# Nanobody replacements against a SEC-C domain-containing protein

Target, a SEC-C domain-containing protein: MKEANLCPCGSGKMYAQCCELYHKNYNAPTCETLMRSRYSAFVFGLIDYLYETTHPSHRTKKLKEEITFTCKGLAWTKLEVLETWQGGENDKVGKVSFRASYVQDGHEGLHGEHSRFKRYGKAWMYVDGEVKGE

Starting nanobody binder (both chains are numbered sequentially): QVQLVQSGGGLVQAGGSLRLSCAASVRLFIFYGMGWYRQAPGKQRELVADILAPGTPDYADSGKGRFTISRDNAKNTVYLQMNRLKPEDTAVYYCHALRRFLGFIEAWGQGTQVTVSS

The predicted pose of the binder on its target:
């Protein structure tokens, strides 16, 4: 498998056969899949995907600016999904614990988060997250 | 844990100036929205000014034209410059930090008394 075409989310699959499917169709079937696809969207700067997969109750008027600023200000280098709670295809709520490595202004860092997800209609949406270390 | 340490309050005569400071003990300070709130005796806590990340300063009407919020990202510090102070500006002023993107974090400073005598 060629590393240049691997999905940034760390699934081991090619991007075209992994997160790209969800970036095109906005249809991640589980919380973990949504979380991985949002990570890849940060890597590629897919602003609209990140906005549209944020639960409407948490879309501030500045959200797109914040997403853009974050994509420009952090370079994500590795994702580790640690644990999930519910969030399957038949669930209405779910949580994902993860760690993501980054570089910011030349400094390496680690972002740990326990993220909440809820369906809005049939789609999984990111709600918010509790920071578990930086 | 996030800690916000405030300084710069005190007693000042009407027409005078004060500068409030708030230093944050956080990583990734540039992604926090910072603000100042105040609470006078018997009143609800109200926004005075904020400077979001990213964004430009925004001001409540009570201090518009007299107050200036600024931030120094290298020092993890936000400031409120208050000019032409009035007795009705007397209150406890609170620093506020909020990050809703990259995980939720909200924190408040300990508060600093500003007293404006006539």
């Amino acid at each position: 498998m060629k590393e240049a075409n691997l999905c940034p989310c760390g699934s081991g699959k090619m991007y075209a056969q992994c997160c790209e499917l969800y970036h095109k169709n906005y249809n991640a079937p589980t919380c973990e899949t949504l979380m991985r696809s949002r990570y890849s969207a940060f890597v590629f700067g897919l602003i609209d995907y990140l906005y549209e997969t944020t639960h409407p109750s948490h879309r501030t008027k500045k959200l797109k600016e914040e997403i853009t600023f974050t994509c420009k200000g952090l370079a994500w280098t590795k994702l580790e999904v640690l644990e999930t709670w519910q969030g399957g295809e038949n669930d209405k709520v779910g949580k994902v614990s993860f760690r993501a490595s980054y570089v910011q202004d030349g400094h390496e860092g680690l972002h740990g988060e326990h993220s909440r997800f809820k369906r809005y209609g049939k789609a999984w949406m990111y709600v918010d997250g509790e920071v578990k270390g930086e | 844990q996030v800690q916000l340490v405030q300084s710069g309050g005190g007693l000042v005569q009407a027409g005078g100036s004060l500068r409030l400071s708030c230093a944050a003990s956080v990583r990734l300070f540039i992604f926090y929205g910072m603000g100042w709130y105040r609470q006078a005796p018997g009143k609800q806590r109200e926004l005075v000014a904020d400077i979001l990340a990213p964004g430009t300063p925004d001001y409540a009407d009570s201090g518009k034209g007299r107050f200036t919020i600024s931030r120094d990202n290298a020092k993890n510090t936000v400031y409120l410059q208050m000019n032409r102070l009035k007795p009705e500006d007397t209150a406890v002023y609170y620093c506020h930090a909020l990050r809703r993107f990259l995980g939720f974090i909200e924190a408040w400073g300990q508060g600093t008394q500003v007293t404006v005598s006539s």

All structures and binding effects here are computed, not measured, and may be mistaken.

## Trial 1: L28D, F101R, G103P

Is binding diminished in the L28D, F101R, G103P variant?

Prediction: Yes, greatly, and the complex cannot be modelled reliably. The starting binder's L28 lies against target Y102 and Q104, F101 against target F42, L63, I67 and T70, and G103 grazes target G129. Charging two hydrophobic contacts and stiffening CDR3 could each be costly. The start remains the working design.

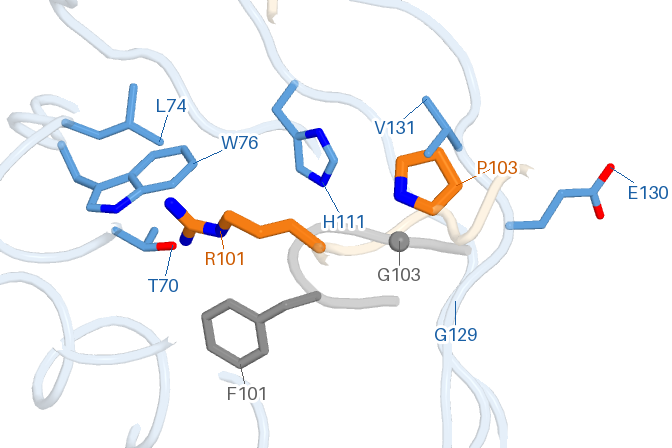
F101R and G103P overlaid on the earlier pose near target T70, W76 and G129, with old side chains gray, new ones orange and target residues blue. Only one of the repeated predictions is pictured each time, with dashes for its possible hydrogen bonds; the text goes by what most predictions agree on, which may be fewer bonds.

## Trial 2: L28P, L52F, P54N

Would L28P, L52F and P54N likely compromise the binder's hold?

Prediction: Yes, it would likely loosen. Binder F52 adds target E65 to its K62 contact, but P28 loses target Q104, and N54 loses target E65 and E66. Binder F31 also leaves target F69, T70 and G73, which may explain why these replacements fare poorly together.

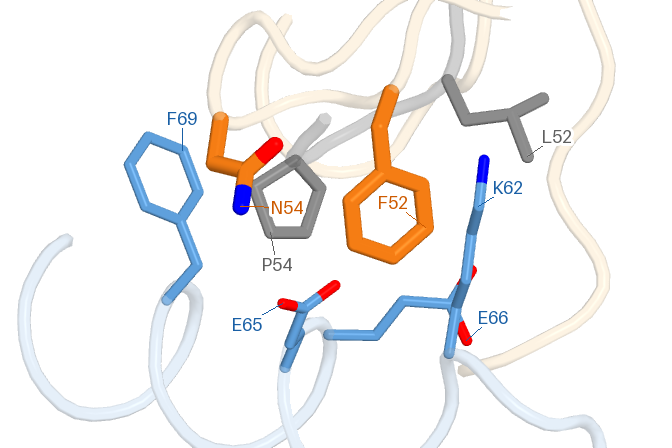
P54N and L52F beside target K62, E65, E66 and F69.

## Trial 3: F104G

Quick check on F104G: gain, loss or wash?

Prediction: Loss. This CDR3 position keeps its backbone hydrogen bond to target G129, but binder L102 loses target L74. Glycine may leave the loop too flexible.

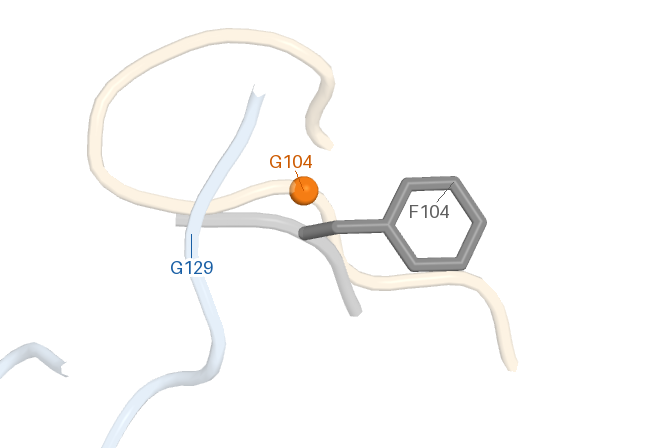
F104G beside target G129.

## Trial 4: F101H

If F101H were made, would binding suffer?

Prediction: No, it would improve. In CDR3, histidine retains phenylalanine's contacts with target F42, I67 and T70, trades L63 for E66, and hydrogen-bonds to T70. A ring with polar atoms seems to suit this partly polar helical surface. F101H enters the working design.

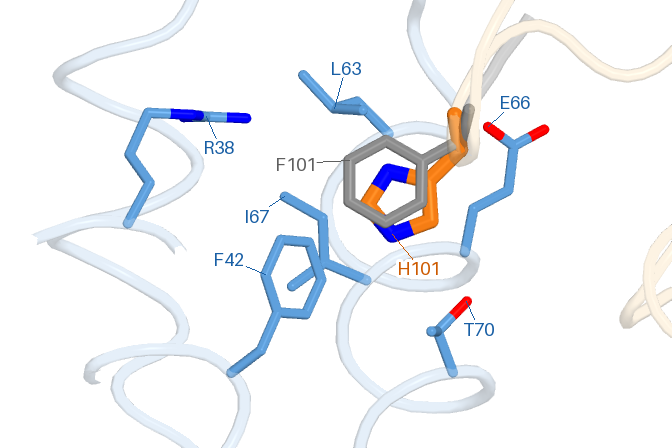
F101H among target F42, L63, E66, I67 and T70.

## Trial 5: F31W

Is binding diminished in the F31W variant?

Prediction: Yes, sharply. In CDR1, phenylalanine rests against target F69, T70, G73 and L74. Tryptophan gives up F69 and G73 and reaches target W76 and H111, suggesting it is too bulky for the original seat. New salt bridges from binder D50 and D58 to target K62 do not compensate.

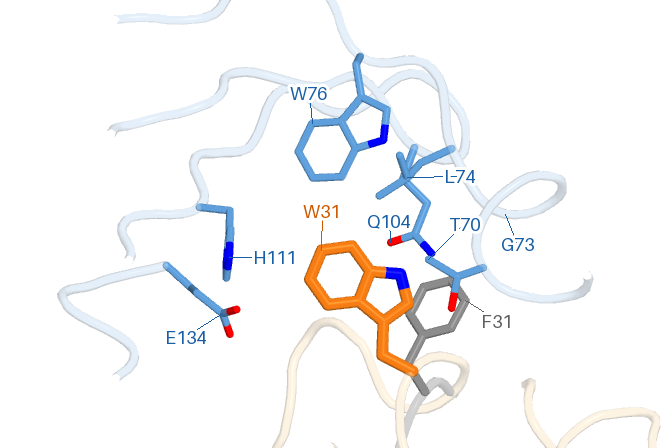
F31W near target T70, L74, W76 and H111.

## Trial 6: F31I, R99K, G103N

Would F31I, R99K and G103N likely compromise the hold?

Prediction: Yes, severely, leaving no dependable model of the complex. The replacements remove the binder's ring beside target F69, shorten its salt-bridge partner for target E134, and add a side chain near target G129. Their separate effects are unknown.

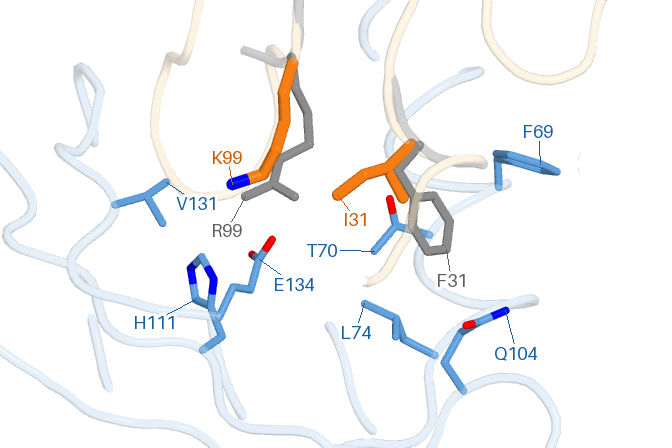
F31I and R99K overlaid on the earlier pose near target F69, L74 and E134.

## Trial 7: F104G

With H101 now present, is F104G a gain, loss or wash?

Prediction: Loss. The backbone bond to target G129 again survives, and binder L102 again leaves target L74. Binder R100 gains target H58 and G103 bonds to target Y126, yet the repeated result suggests that position 104 benefits from a side chain.

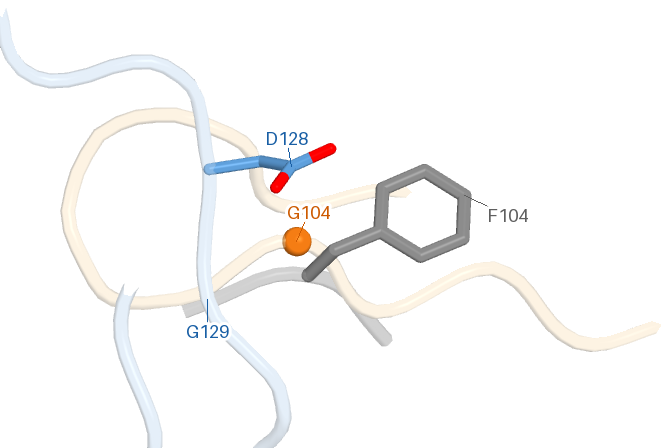
F104G beside target D128 and G129.

## Trial 8: P54E

If P54E were made, would binding suffer?

Prediction: Yes, badly. This CDR2 proline touches target E65, E66 and F69, whereas glutamate retains only F69. Repulsion from the two target glutamates is a plausible cause. Binder L28 also loses target Q104, and L102 loses target L74.

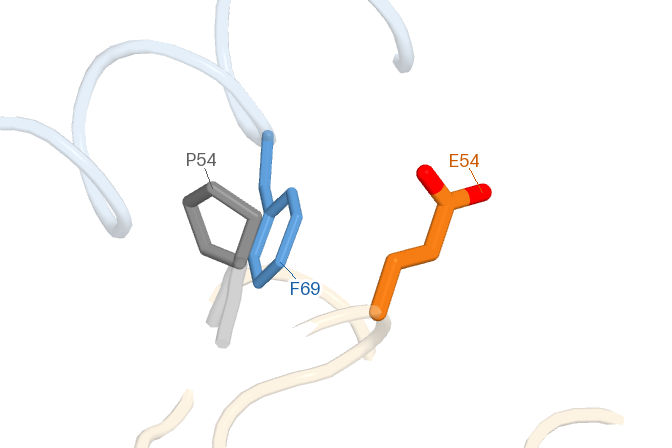
P54E beside target F69, with the old binder overlaid on the new pose.

## Trial 9: I30Q, G33R, A53G

Is binding diminished in the I30Q, G33R, A53G variant?

Prediction: No, it is enhanced. Binder Q30 keeps contact with target F69, while G53 still brushes F69 but no longer E66. Binder R33 reaches target K62 despite their like charges, perhaps tolerated because binder D50 now forms a salt bridge with that lysine. Binder L52 gains target E65 and E66. All three replacements join the working design, with no single one to credit.

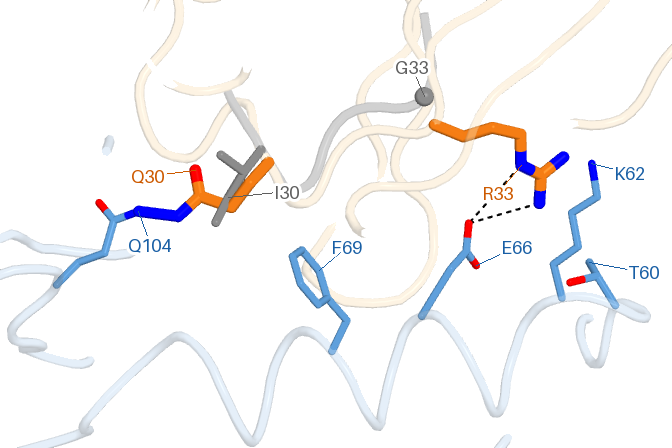
I30Q and G33R near target K62, E66, F69 and Q104.

## Trial 10: F31H, R33W, L102N

Would F31H, R33W and L102N likely compromise the hold?

Prediction: Yes, drastically, and no trustworthy binding arrangement emerges. Binder F31 beside target F69 and L74, and L102 beside target W76 and H111, both turn polar, while a bulky ring replaces R33 near target K62. Lost hydrophobic contact or crowding could be responsible.

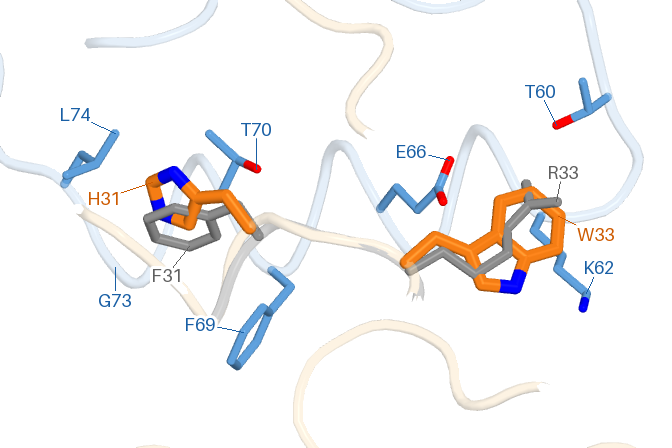
R33W and F31H overlaid on the earlier pose near target K62, F69 and L74.

## Trial 11: D50Y, L102H, G103Y

Quick check on D50Y, L102H and G103Y: gain, loss or wash?

Prediction: A heavy loss, with the binder's placement unresolved. Binder Y50 cannot keep the salt bridge to target K62, and H102 brings polarity toward target W76. Y103 adds bulk where the binder's backbone bonds to target E113 and Y126. Any of these might contribute.

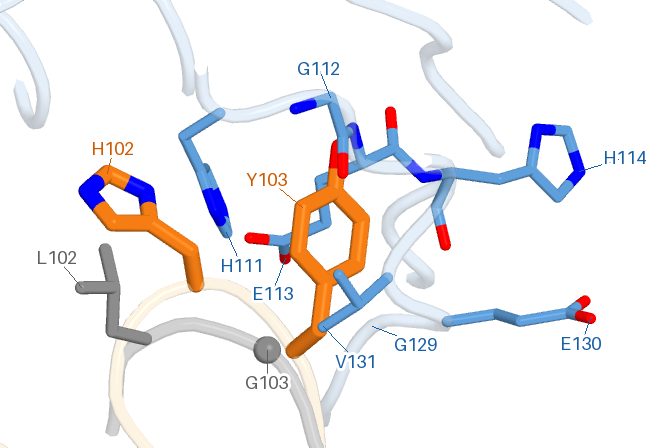
L102H and G103Y overlaid on the earlier pose near target H111, E113 and V131.

## Trial 12: Y32L, P54S, F104T

If Y32L, P54S and F104T were made, would binding suffer?

Prediction: No, it would improve. Binder S54 keeps target F69 and hydrogen-bonds to target E65. T104 preserves the backbone pairing with target G129 and adds a side-chain bond to that backbone. L32 loses tyrosine's faint contact with target E134, and binder R99 loses its salt bridge there. The new hydrogen bonds may outweigh these losses, though no replacement is isolated. All three enter the working design.

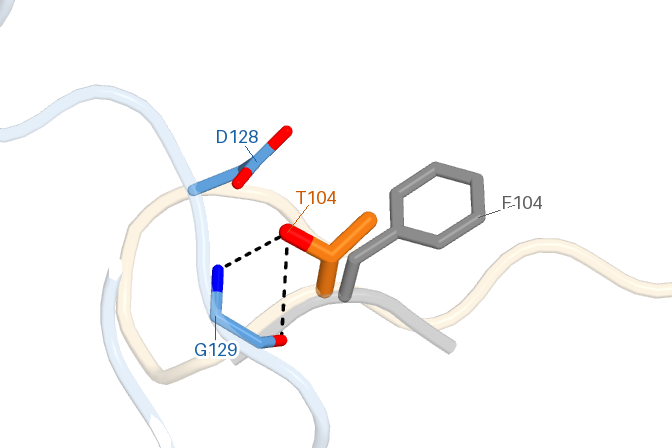
F104T beside target D128 and G129.

## Trial 13: P57T

Is binding diminished in the P57T variant?

Prediction: No, it is about the same. Neither residue at this CDR2 position makes lasting contact with the target, which probably explains the indifference. The working design keeps P57.

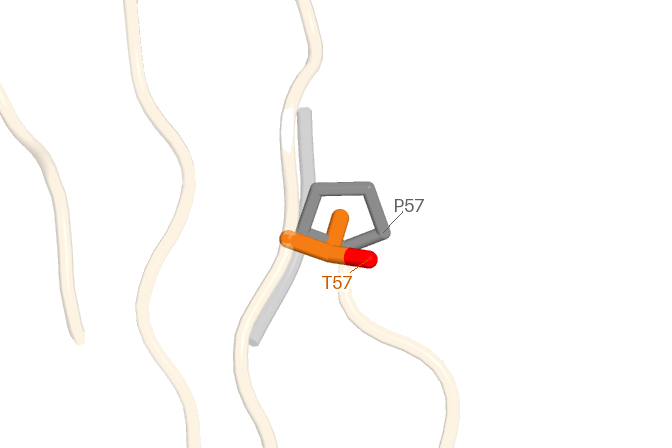
P57T, with no target residue close enough to draw.

## Trial 14: T56N, R100L, G103K

Would T56N, R100L and G103K likely compromise the hold?

Prediction: Yes, markedly. Binder N56 keeps the hydrogen bond to target E65, and L100 makes fuller contact with target H58. K103 lies against target E113 but loses its backbone bond to Y126, which binder L102 takes up while leaving target W76. Binder H101 loses its bond to target E66. This CDR3 rearrangement may be the cost.

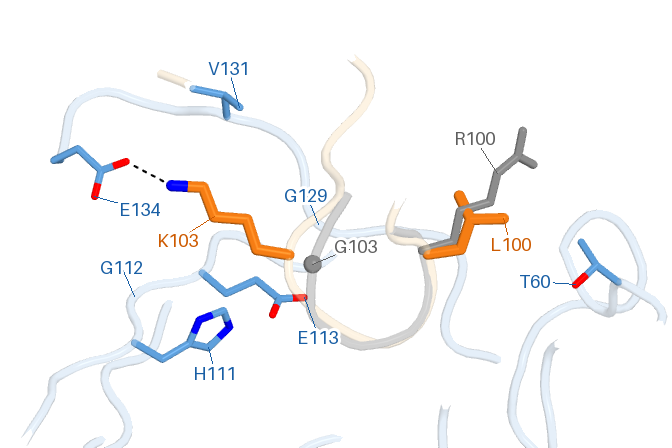
G103K and R100L near target T60, E113 and V131.

## Trial 15: G53K

Quick check on G53K: gain, loss or wash?

Prediction: Loss. Lysine presses against target F69, which glycine only skims, but binder L52 loses target K62 and T56 loses its hydrogen bond to target E65. The long side chain may displace its CDR2 neighbours. The working design keeps G53.

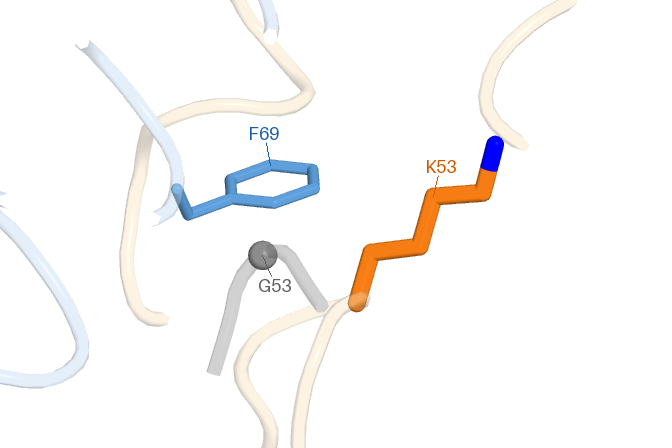
G53K beside target F69.

## The resulting design

The best design comes from trial 12 and carries I30Q, Y32L, G33R, A53G, P54S, F101H and F104T. It is predicted to bind far better than the start, with a confidently modelled interface.

Final sequence: QVQLVQSGGGLVQAGGSLRLSCAASVRLFQFLRMGWYRQAPGKQRELVADILGSGTPDYADSGKGRFTISRDNAKNTVYLQMNRLKPEDTAVYYCHALRRHLGTIEAWGQGTQVTVSS

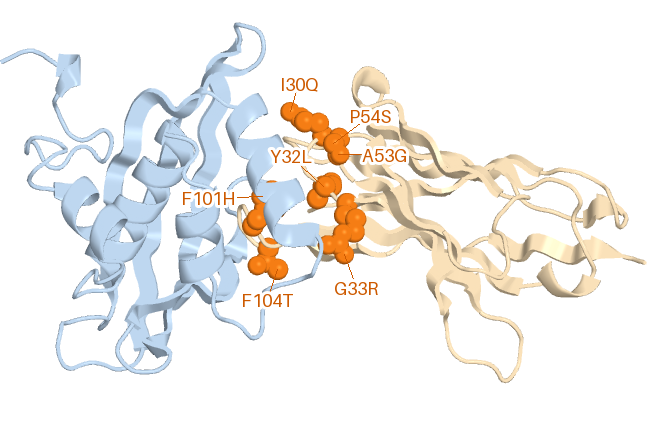
The final complex, target pale blue and binder pale orange, with side chains that differ from the start as orange spheres.

## What this target wants

Along the target's helical face, the predictions favor binder F31 against F69, T70, G73 and L74, and a polar ring, H101, bonding to E66 and T70. They favor keeping hydrophobic binder L28 by target L74 and Y102, and L102 by target W76 and H111, though these were changed only in combinations.

At the charged patch, the preferred model pairs binder D50 and D58 with target K62, and R33 with target E66. Binder L52 rests across the patch, while the small hydroxyl-bearing S54 and T56 bond to target E65. Along the target's strands, binder G103 bonds through its backbone to E113 and Y126, and T104 to G129.

The predictions disfavor tryptophan at binder position 31, glutamate at 54, lysine at 53 and glycine at 104. Keeping G103 also looks prudent, since every variant replacing it fares far worse, albeit always alongside other replacements.